# Minibinder design against a halobacterial dioxygenase beta subunit

Target, the 3-phenylpropionate/cinnamic acid dioxygenase subunit beta from Halobacteria: MSQRATQKSDHELHYECVSFYNHEAELLDTKELEQWLELMTEDIRYDMPLRVTRDRGSDRSEFSDEGFNYREDWSTLEARIERFQSEFAWSEDPPTRTRHFVSNVRVKDVDGDEISVKNNLLLFLAQGEEADGTTISAERHDVLRRVDGELKLAERDIRLDHTVLPMKNISVFF

Starting design, a 63-residue minibinder: MKIRTVELDDKRELVFISEVDDPEDLVDYVDYYINGDLYIEFYFEGLNFEETKEILLEVVKNQ

The predicted pose of the binder on its target:
Amino acid sequence: MSQRATQKSDHELHYECVSFYNHEAELLDTKELEQWLELMTEDIRYDMPLRVTRDRGSDRSEFSDEGFNYREDWSTLEARIERFQSEFAWSEDPPTRTRHFVSNVRVKDVDGDEISVKNNLLLFLAQGEEADGTTISAERHDVLRRVDGELKLAERDIRLDHTVLPMKNISVFF
Amino acid sequence: MKIRTVELDDKRELVFISEVDDPEDLVDYVDYYINGDLYIEFYFEGLNFEETKEILLEVVKNQ
Repeated sequence: MSQRATQKSDHELHYECVSFYNHEAELLDTKELEQWLELMTEDIRYDMPLRVTRDRGSDRSEFSDEGFNYREDWSTLEARIERFQSEFAWSEDPPTRTRHFVSNVRVKDVDGDEISVKNNLLLFLAQGEEADGTTISAERHDVLRRVDGELKLAERDIRLDHTVLPMKNISVFF
Repeated sequence: MKIRTVELDDKRELVFISEVDDPEDLVDYVDYYINGDLYIEFYFEGLNFEETKEILLEVVKNQ
């Protein structure tokens, strides 16, 4: 029955998406940034719009269409990674420790080889000997594309729950 | 290139950069400095200085 086959396929696709995010989070948390970039398609779009305050009762999105924390493609992500590696190679300060917690993975649409997925990101950051860490909360709106049988990230729109990042934006990847 | 600086207080400032000096006065990016160090660079598409300033003053209000 097509409904039963579709349901099994949906479950298997969901698990495959979860597996992609688990692998990605490990690469980011271990600073395997070159391998992380290889998870992306060559036409990757990677954005984090500014969260803006709206008047009470406004119908407008809380996210700017014109202002961004990140507005990246492949070449600019590559440059950001190289800058990160260079700055910490010559700095006495160690890189920020991160822990990416990815949850609530939701497949929203399947259109050919592209899968629209939303997920929640809770990111914990710790620097040096500080007693407290910092927590960042966001929802990620992703497009995953199947390339040669494997999922790759083609689009990421990061909906930050904060108005300003609590650290320099070069220091962490989402 | 056109550069304008807005000092928020004795520790923080925003530096607005327009790559091209055009009649619409569009801002391409804004560097946010805290204690003289570049903290964040914001990117903009299609907003003039006053529009960009209005957004950023609200965004960094409680920083």

At the starting site, the binder's fourth strand and the following loop pair with the target's backbone at Phe68 and Glu66. The binder also reaches a target loop around Leu50 and Thr53, and another running from Val164 to Met167. All structures and changes in binding described here are computed, and none has been checked by experiment. Each round mutates the baseline, meaning the best binder design so far, and is judged against it.

Round 1. I40Q/Y43F is likely an improvement. Both positions lie on the fourth strand. Ile40 only rests against target Leu165, whereas Gln40 keeps that contact and hydrogen bonds to the backbone of target Leu165 and Met167. Phe43, like the tyrosine before it, pairs with target Phe68 and leans on Asn69. An amide suits exposed loop backbone, though the two mutations are not separated here. Both enter the baseline.

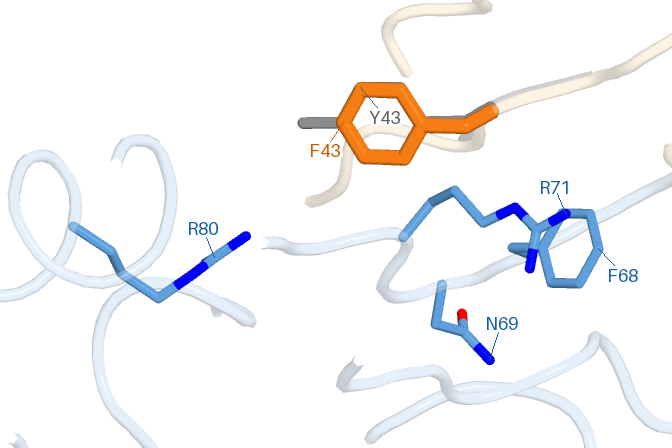
Y43F near target Phe68, Asn69, Arg71 and Arg80, with the old side chain in gray, the new one in orange and target residues in blue. These views use one predicted model apiece and draw its polar contacts as dashes; some don't hold up in repeat predictions, and the text doesn't count them.

Round 2. As a variant of the baseline, E41S/L47R is predicted to be a much weaker binder. Strand residue Glu41 only grazes target Phe68 and Asn69, and loop residue Leu47 lies against target Glu66. Arginine might seem a natural partner for that glutamate, but the variant cannot be placed reliably, leaving the cause open.

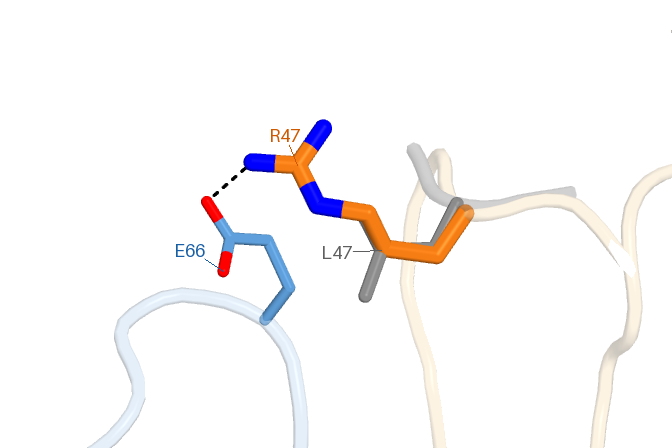
L47R beside target Glu66.

Round 3. From what the model says, F42I/F44E/L47F/Q63S likely diminishes binding sharply, and no dependable complex emerges. In the baseline, Phe42 and Phe44 both cover target Leu50, Leu47 meets target Glu66, and Gln63 skims target Val164. Removing both rings and putting a charge beside a hydrophobic patch is a plausible cause, although no mutation is isolated.

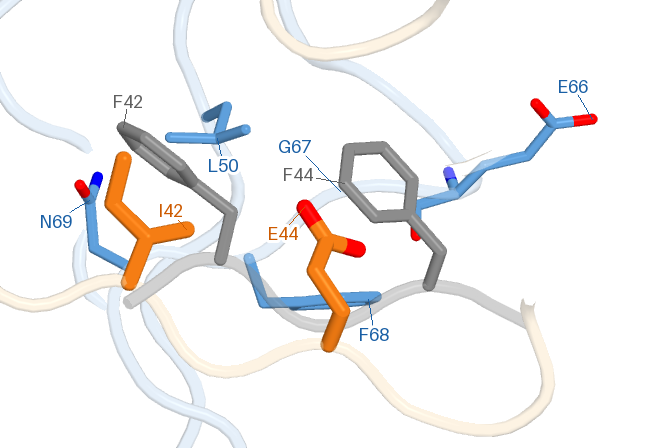
F44E and F42I with target Leu50 and Glu66 through Asn69.

Round 4. Y39F/F42W/I55V/Q63N is likely a step forward. Trp42 keeps the contact with target Leu50, extends to Val164 and hydrogen bonds to Asn69, as its larger ring and NH group allow. In the binder's terminal loop, Asn63 gains a hydrogen bond to target Thr163. Phe39 gives up the tyrosine's hydrogen bonds but sits against target Pro166 and Met167, while helix position 55 stays peripheral. Binder Gln40 and Glu41 also engage target Asn169. The credit cannot be divided, and all four are carried forward.

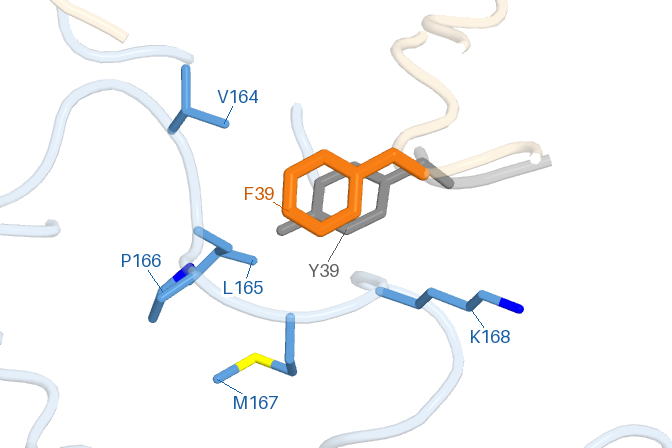
Y39F beside target Val164 through Lys168.

Round 5. E41A/F43L/F44M/E58Q is expected to bind more weakly than the baseline. The backbone hydrogen bonds at binder positions 41 and 43 survive, Leu43 shifts from target Asn69 to Arg71, and helix residue Gln58 meets target Val52. However, Met44 misses target Leu50, and binder Asn63 loses its bond to target Thr163. These losses may outweigh the new contacts.

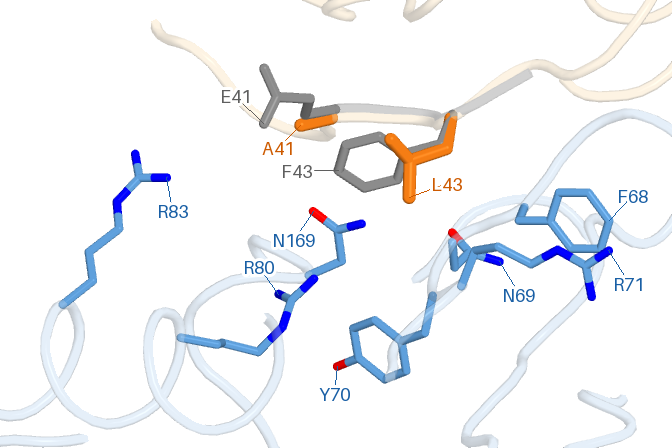
F43L and E41A with target Phe68 through Arg71, Arg80, Arg83 and Asn169.

Round 6. The model suggests that L38F/Q40L/E41H/F44Y greatly diminishes binding, and it finds no convincing arrangement. All four sit on the fourth strand, with Leu38 at the margin near target Lys168. Leu40 cannot make the glutamine's side-chain hydrogen bonds, and Tyr44 adds a hydroxyl to the ring that covers target Leu50. Either could contribute.

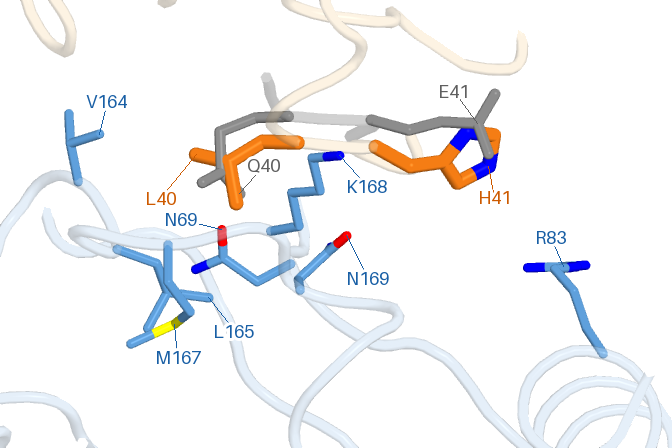
Q40L and E41H with target Asn69, Arg83, Val164, Leu165 and Met167 through Asn169.

Round 7. Y32W/Q40S/W42I/E45Y is likely a major setback, with the binder's position left uncertain. Tyr32, on the third strand, has little contact to lose. The other mutations shorten Gln40, remove the Trp42 ring and eliminate the salt bridge from Glu45 to target Arg71, so several explanations fit.

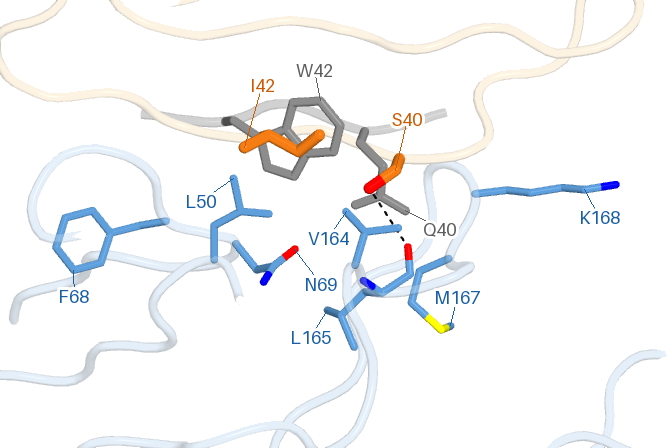
Q40S and W42I with target Leu50, Phe68, Asn69, Val164, Leu165, Met167 and Lys168.

Round 8. As a variant of the baseline, F39Y/E41K/W42V/F43E is a far weaker binder in the prediction, with no trustworthy structure to inspect. Tyr39 restores a starting residue, and Lys41 and Glu43 alter the charges along the strand. Val42 is probably too small to span target Leu50, Asn69 and Val164, but its share of the loss is unknown.

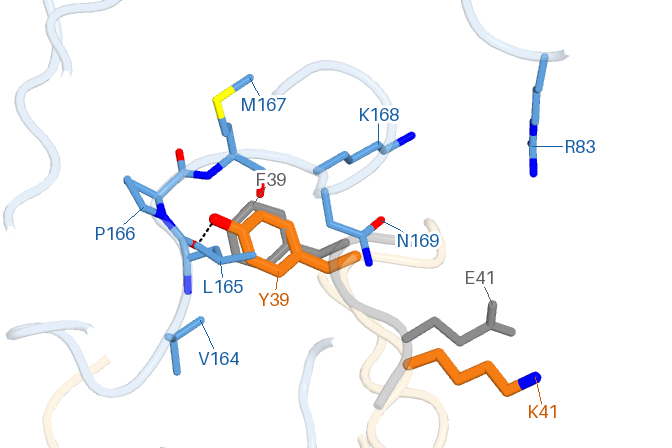
F39Y and E41K with target Arg83 and Val164 through Asn169.

Round 9. From what the model says, F43Y likely has no real effect on binding. Either residue pairs with the backbone of target Phe68 and rests on Asn69, so the hydroxyl seems dispensable. This hints that Gln40 drove the gain in round 1. The baseline keeps Phe43.

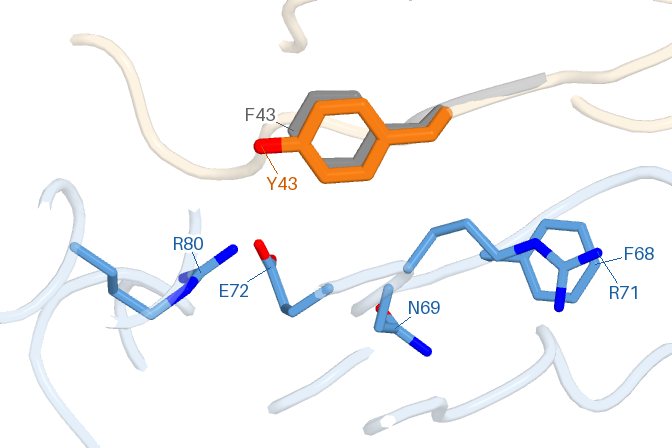
F43Y with target Phe68, Asn69, Arg71, Glu72 and Arg80.

Round 10. E41Y is likely a setback. The backbone hydrogen bond from this position to target Asn169 persists, so the contacts do not explain the drop. A bulky ring may fit less well than a flexible polar side chain near target Arg80 and Arg83.

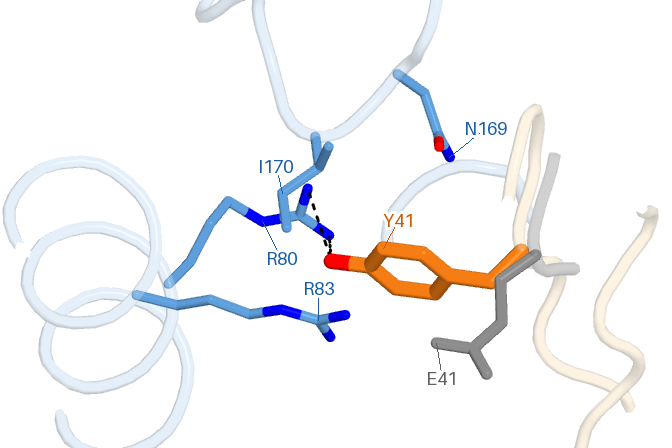
E41Y with target Arg80, Arg83, Asn169 and Ile170.

Round 11. L38E/F44Q/E45H/N63F is computed to be a much weaker binder and has no well-defined placement. Beyond changing the marginal Leu38, it removes the ring over target Leu50, the acid paired with target Arg71 and the amide bonded to target Thr163. Any of these could matter.

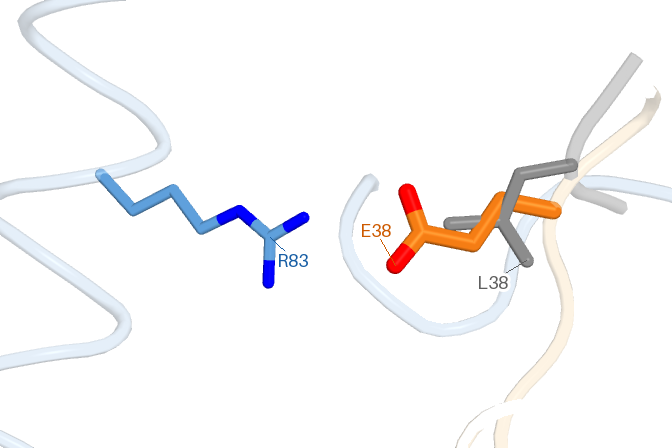
L38E near target Arg83, with the variant overlaid on the baseline's pose.

Round 12. According to the model, W42M likely cuts binding severely. Met42 still touches target Leu50 but loses Val164 and the hydrogen bond to Asn69. Binder Gln40 picks up target Asn69 while releasing Met167, and both it and Glu41 let go of target Asn169. This single mutation suggests that the broad indole also holds its strand neighbors in place.

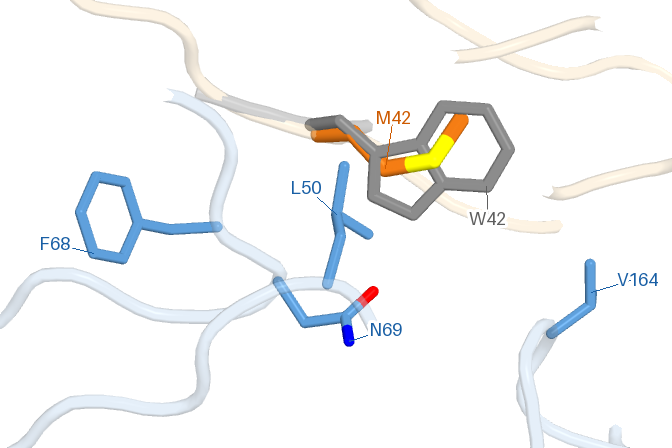
W42M with target Leu50, Phe68, Asn69 and Val164.

Round 13. V59S/N63Y is likely a step back. Tyr63 lies against target Val164 and Pro166 but forfeits the hydrogen bond to Thr163. Ser59, on the helix, makes only glancing contacts, as the valine does, and binder Phe44 slips off target Leu50. The added aromatic surface apparently fails to compensate.

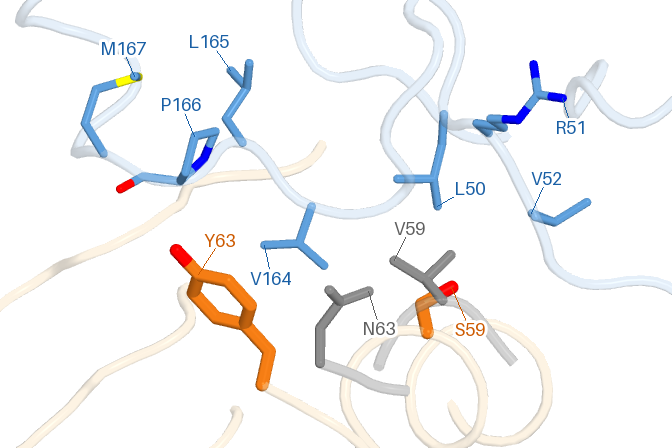
N63Y and V59S with target Leu50 through Val52 and Val164 through Met167.

Round 14. As a variant of the baseline, F44H is predicted to bind far more weakly, and the complex becomes unreliable. Phe44 lies over target Leu50 and Gly67. Histidine keeps a flat ring but is smaller and more polar, so this spot appears to need a well-fitting hydrophobic surface.

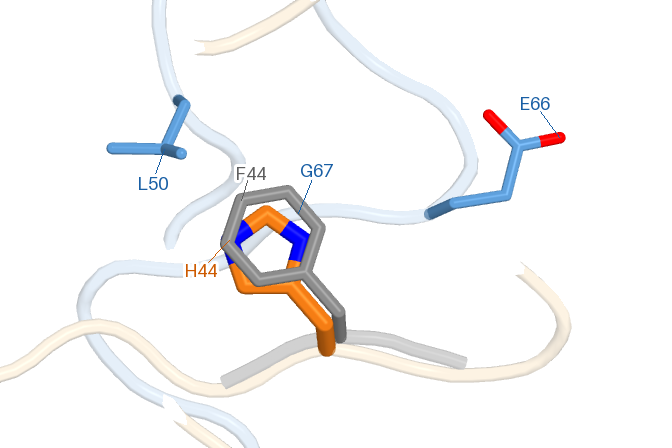
F44H with target Leu50, Glu66 and Gly67.

Round 15. From what the model says, V60L likely enhances binding. Helix residue Val60 has no consistent target contact, and Leu60 only brushes target Val164. The gains lie elsewhere: binder Phe44 reaches target Glu66, Val59 settles against target Val52, and Lys61 forms a salt bridge with target Asp55. The longer side chain may adjust how the end of the helix sits. Leu60 joins the baseline.

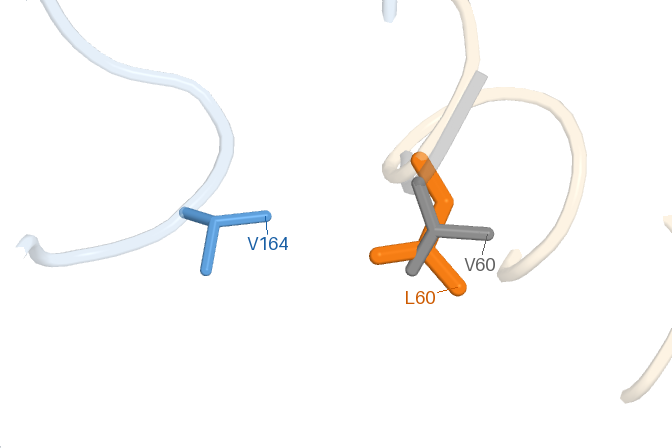
V60L beside target Val164.

Round 16. E41R/F43Y/E58R/N63Q is likely a wash. Arg58 adds hydrogen bonds to target Thr53 and a salt bridge with Asp55, but approaches the like-charged Arg54. Arg41 gives up the salt bridge that Glu41 makes with target Arg83 in the current baseline. Tyr43 and Gln63 preserve their predecessors' hydrogen bonds. Gains and losses may cancel, and the baseline stands.

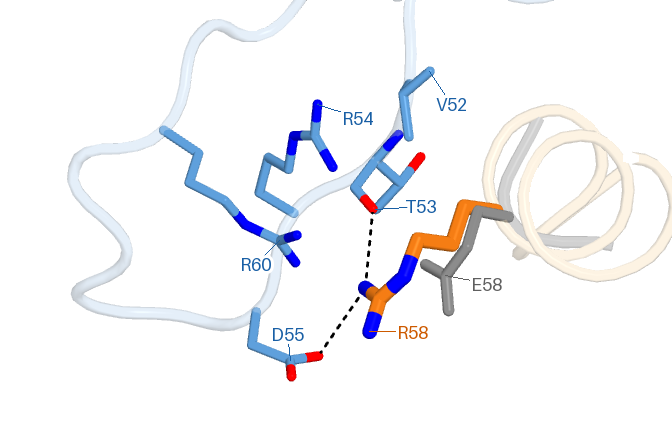
E58R with target Val52 through Asp55 and Arg60.

Round 17. F39Y/E41Q/F43Y/E58R is predicted to be about as effective a binder as the baseline. Tyr39 hydrogen bonds to the backbone of target Leu165 through Met167, Tyr43 keeps the strand pairing, and Arg58 again reaches target Thr53 and Asp55. Against that, Gln41 lacks the salt bridge to target Arg83, and binder Phe44 leaves target Glu66. The extra polar contacts bring no net benefit, and nothing is kept.

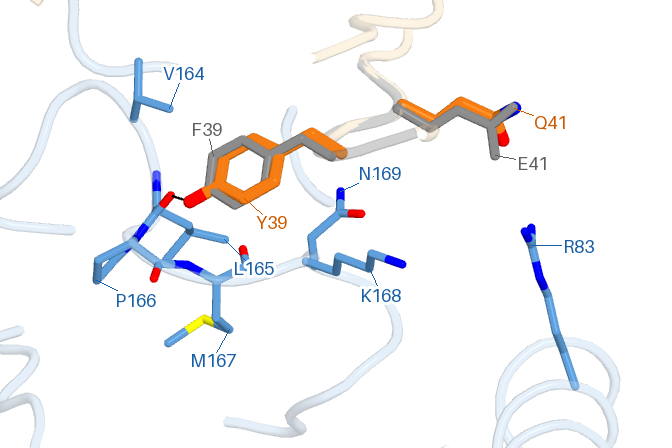
F39Y and E41Q with target Arg83 and Val164 through Asn169.

Round 18. The model indicates that F39Y/Q40N/E58R/N63Q likely diminishes binding. Tyr39 and Gln63 make their hydrogen bonds, but Asn40, one carbon shorter than glutamine, loses those to the backbone of target Leu165, Met167 and Asn169. Arg58 now sits near target Arg54 without a compensating salt bridge, and binder Lys61 parts from target Asp55. The other three mutations appear in the neutral variants of rounds 16 and 17, which points to Asn40 without proving it.

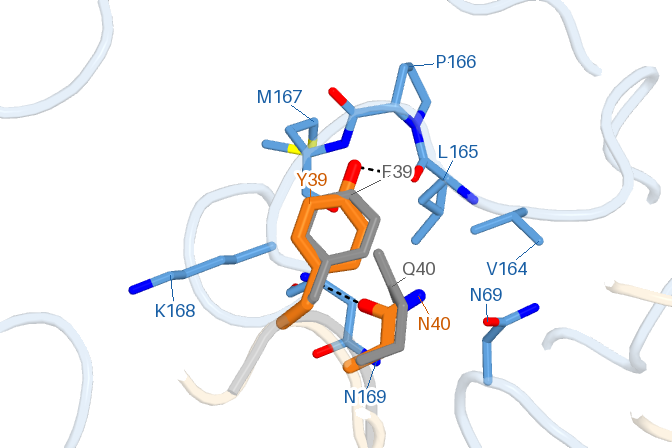
F39Y and Q40N with target Asn69 and Val164 through Asn169.

Round 19. L47K is likely a setback. Lys47 keeps the leucine's contact with target Glu66 and adds a salt bridge, while binder Val59 loses touch with target Val52. The contacts give no clear explanation, though an exposed ion pair often gains little over contact with water.

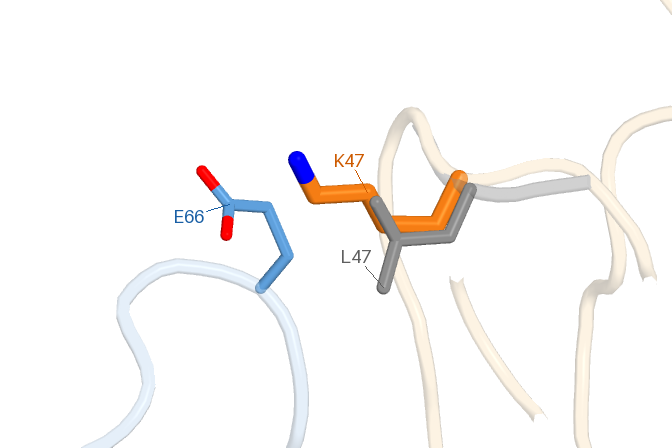
L47K beside target Glu66.

The best design overall is the round 15 baseline, carrying Y39F/I40Q/F42W/Y43F/I55V/V60L/Q63N. It is predicted to bind far better than the starting design, and its interface is modelled with confidence.

Final sequence: MKIRTVELDDKRELVFISEVDDPEDLVDYVDYYINGDLFQEWFFEGLNFEETKEVLLEVLKNN

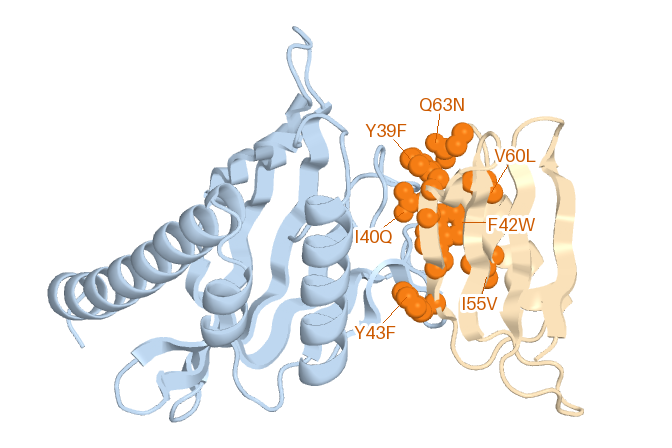
The whole final complex, with the target in pale blue, the binder in pale orange and side chains that differ from the start as orange spheres.

The predictions favor a binder strand that pairs with the target's backbone at Phe68 and Glu66 and covers target Leu50 with large aromatic side chains. The clearest preferences are for Trp42, which also reaches target Asn69 and Val164, and for Phe44. Methionine at 42 and histidine at 44 are each very costly alone. Binder position 40 appears to want glutamine, long enough to hydrogen bond to the target's loop backbone. Position 43 accepts phenylalanine or tyrosine, and position 39 probably does too.

Around this core, the favored design pairs Glu41, Glu45 and Lys61 with target Arg83, Arg71 and Asp55, respectively, although Glu41 can give way to arginine or glutamine in some combinations. Leucine is preferred at binder positions 47 and 60, and an amide at 63 keeps the hydrogen bond to target Thr163. The predictions argue against shrinking the aromatic core or making it more polar, against tyrosine at 41, and against trading Leu47 for lysine merely to gain a salt bridge.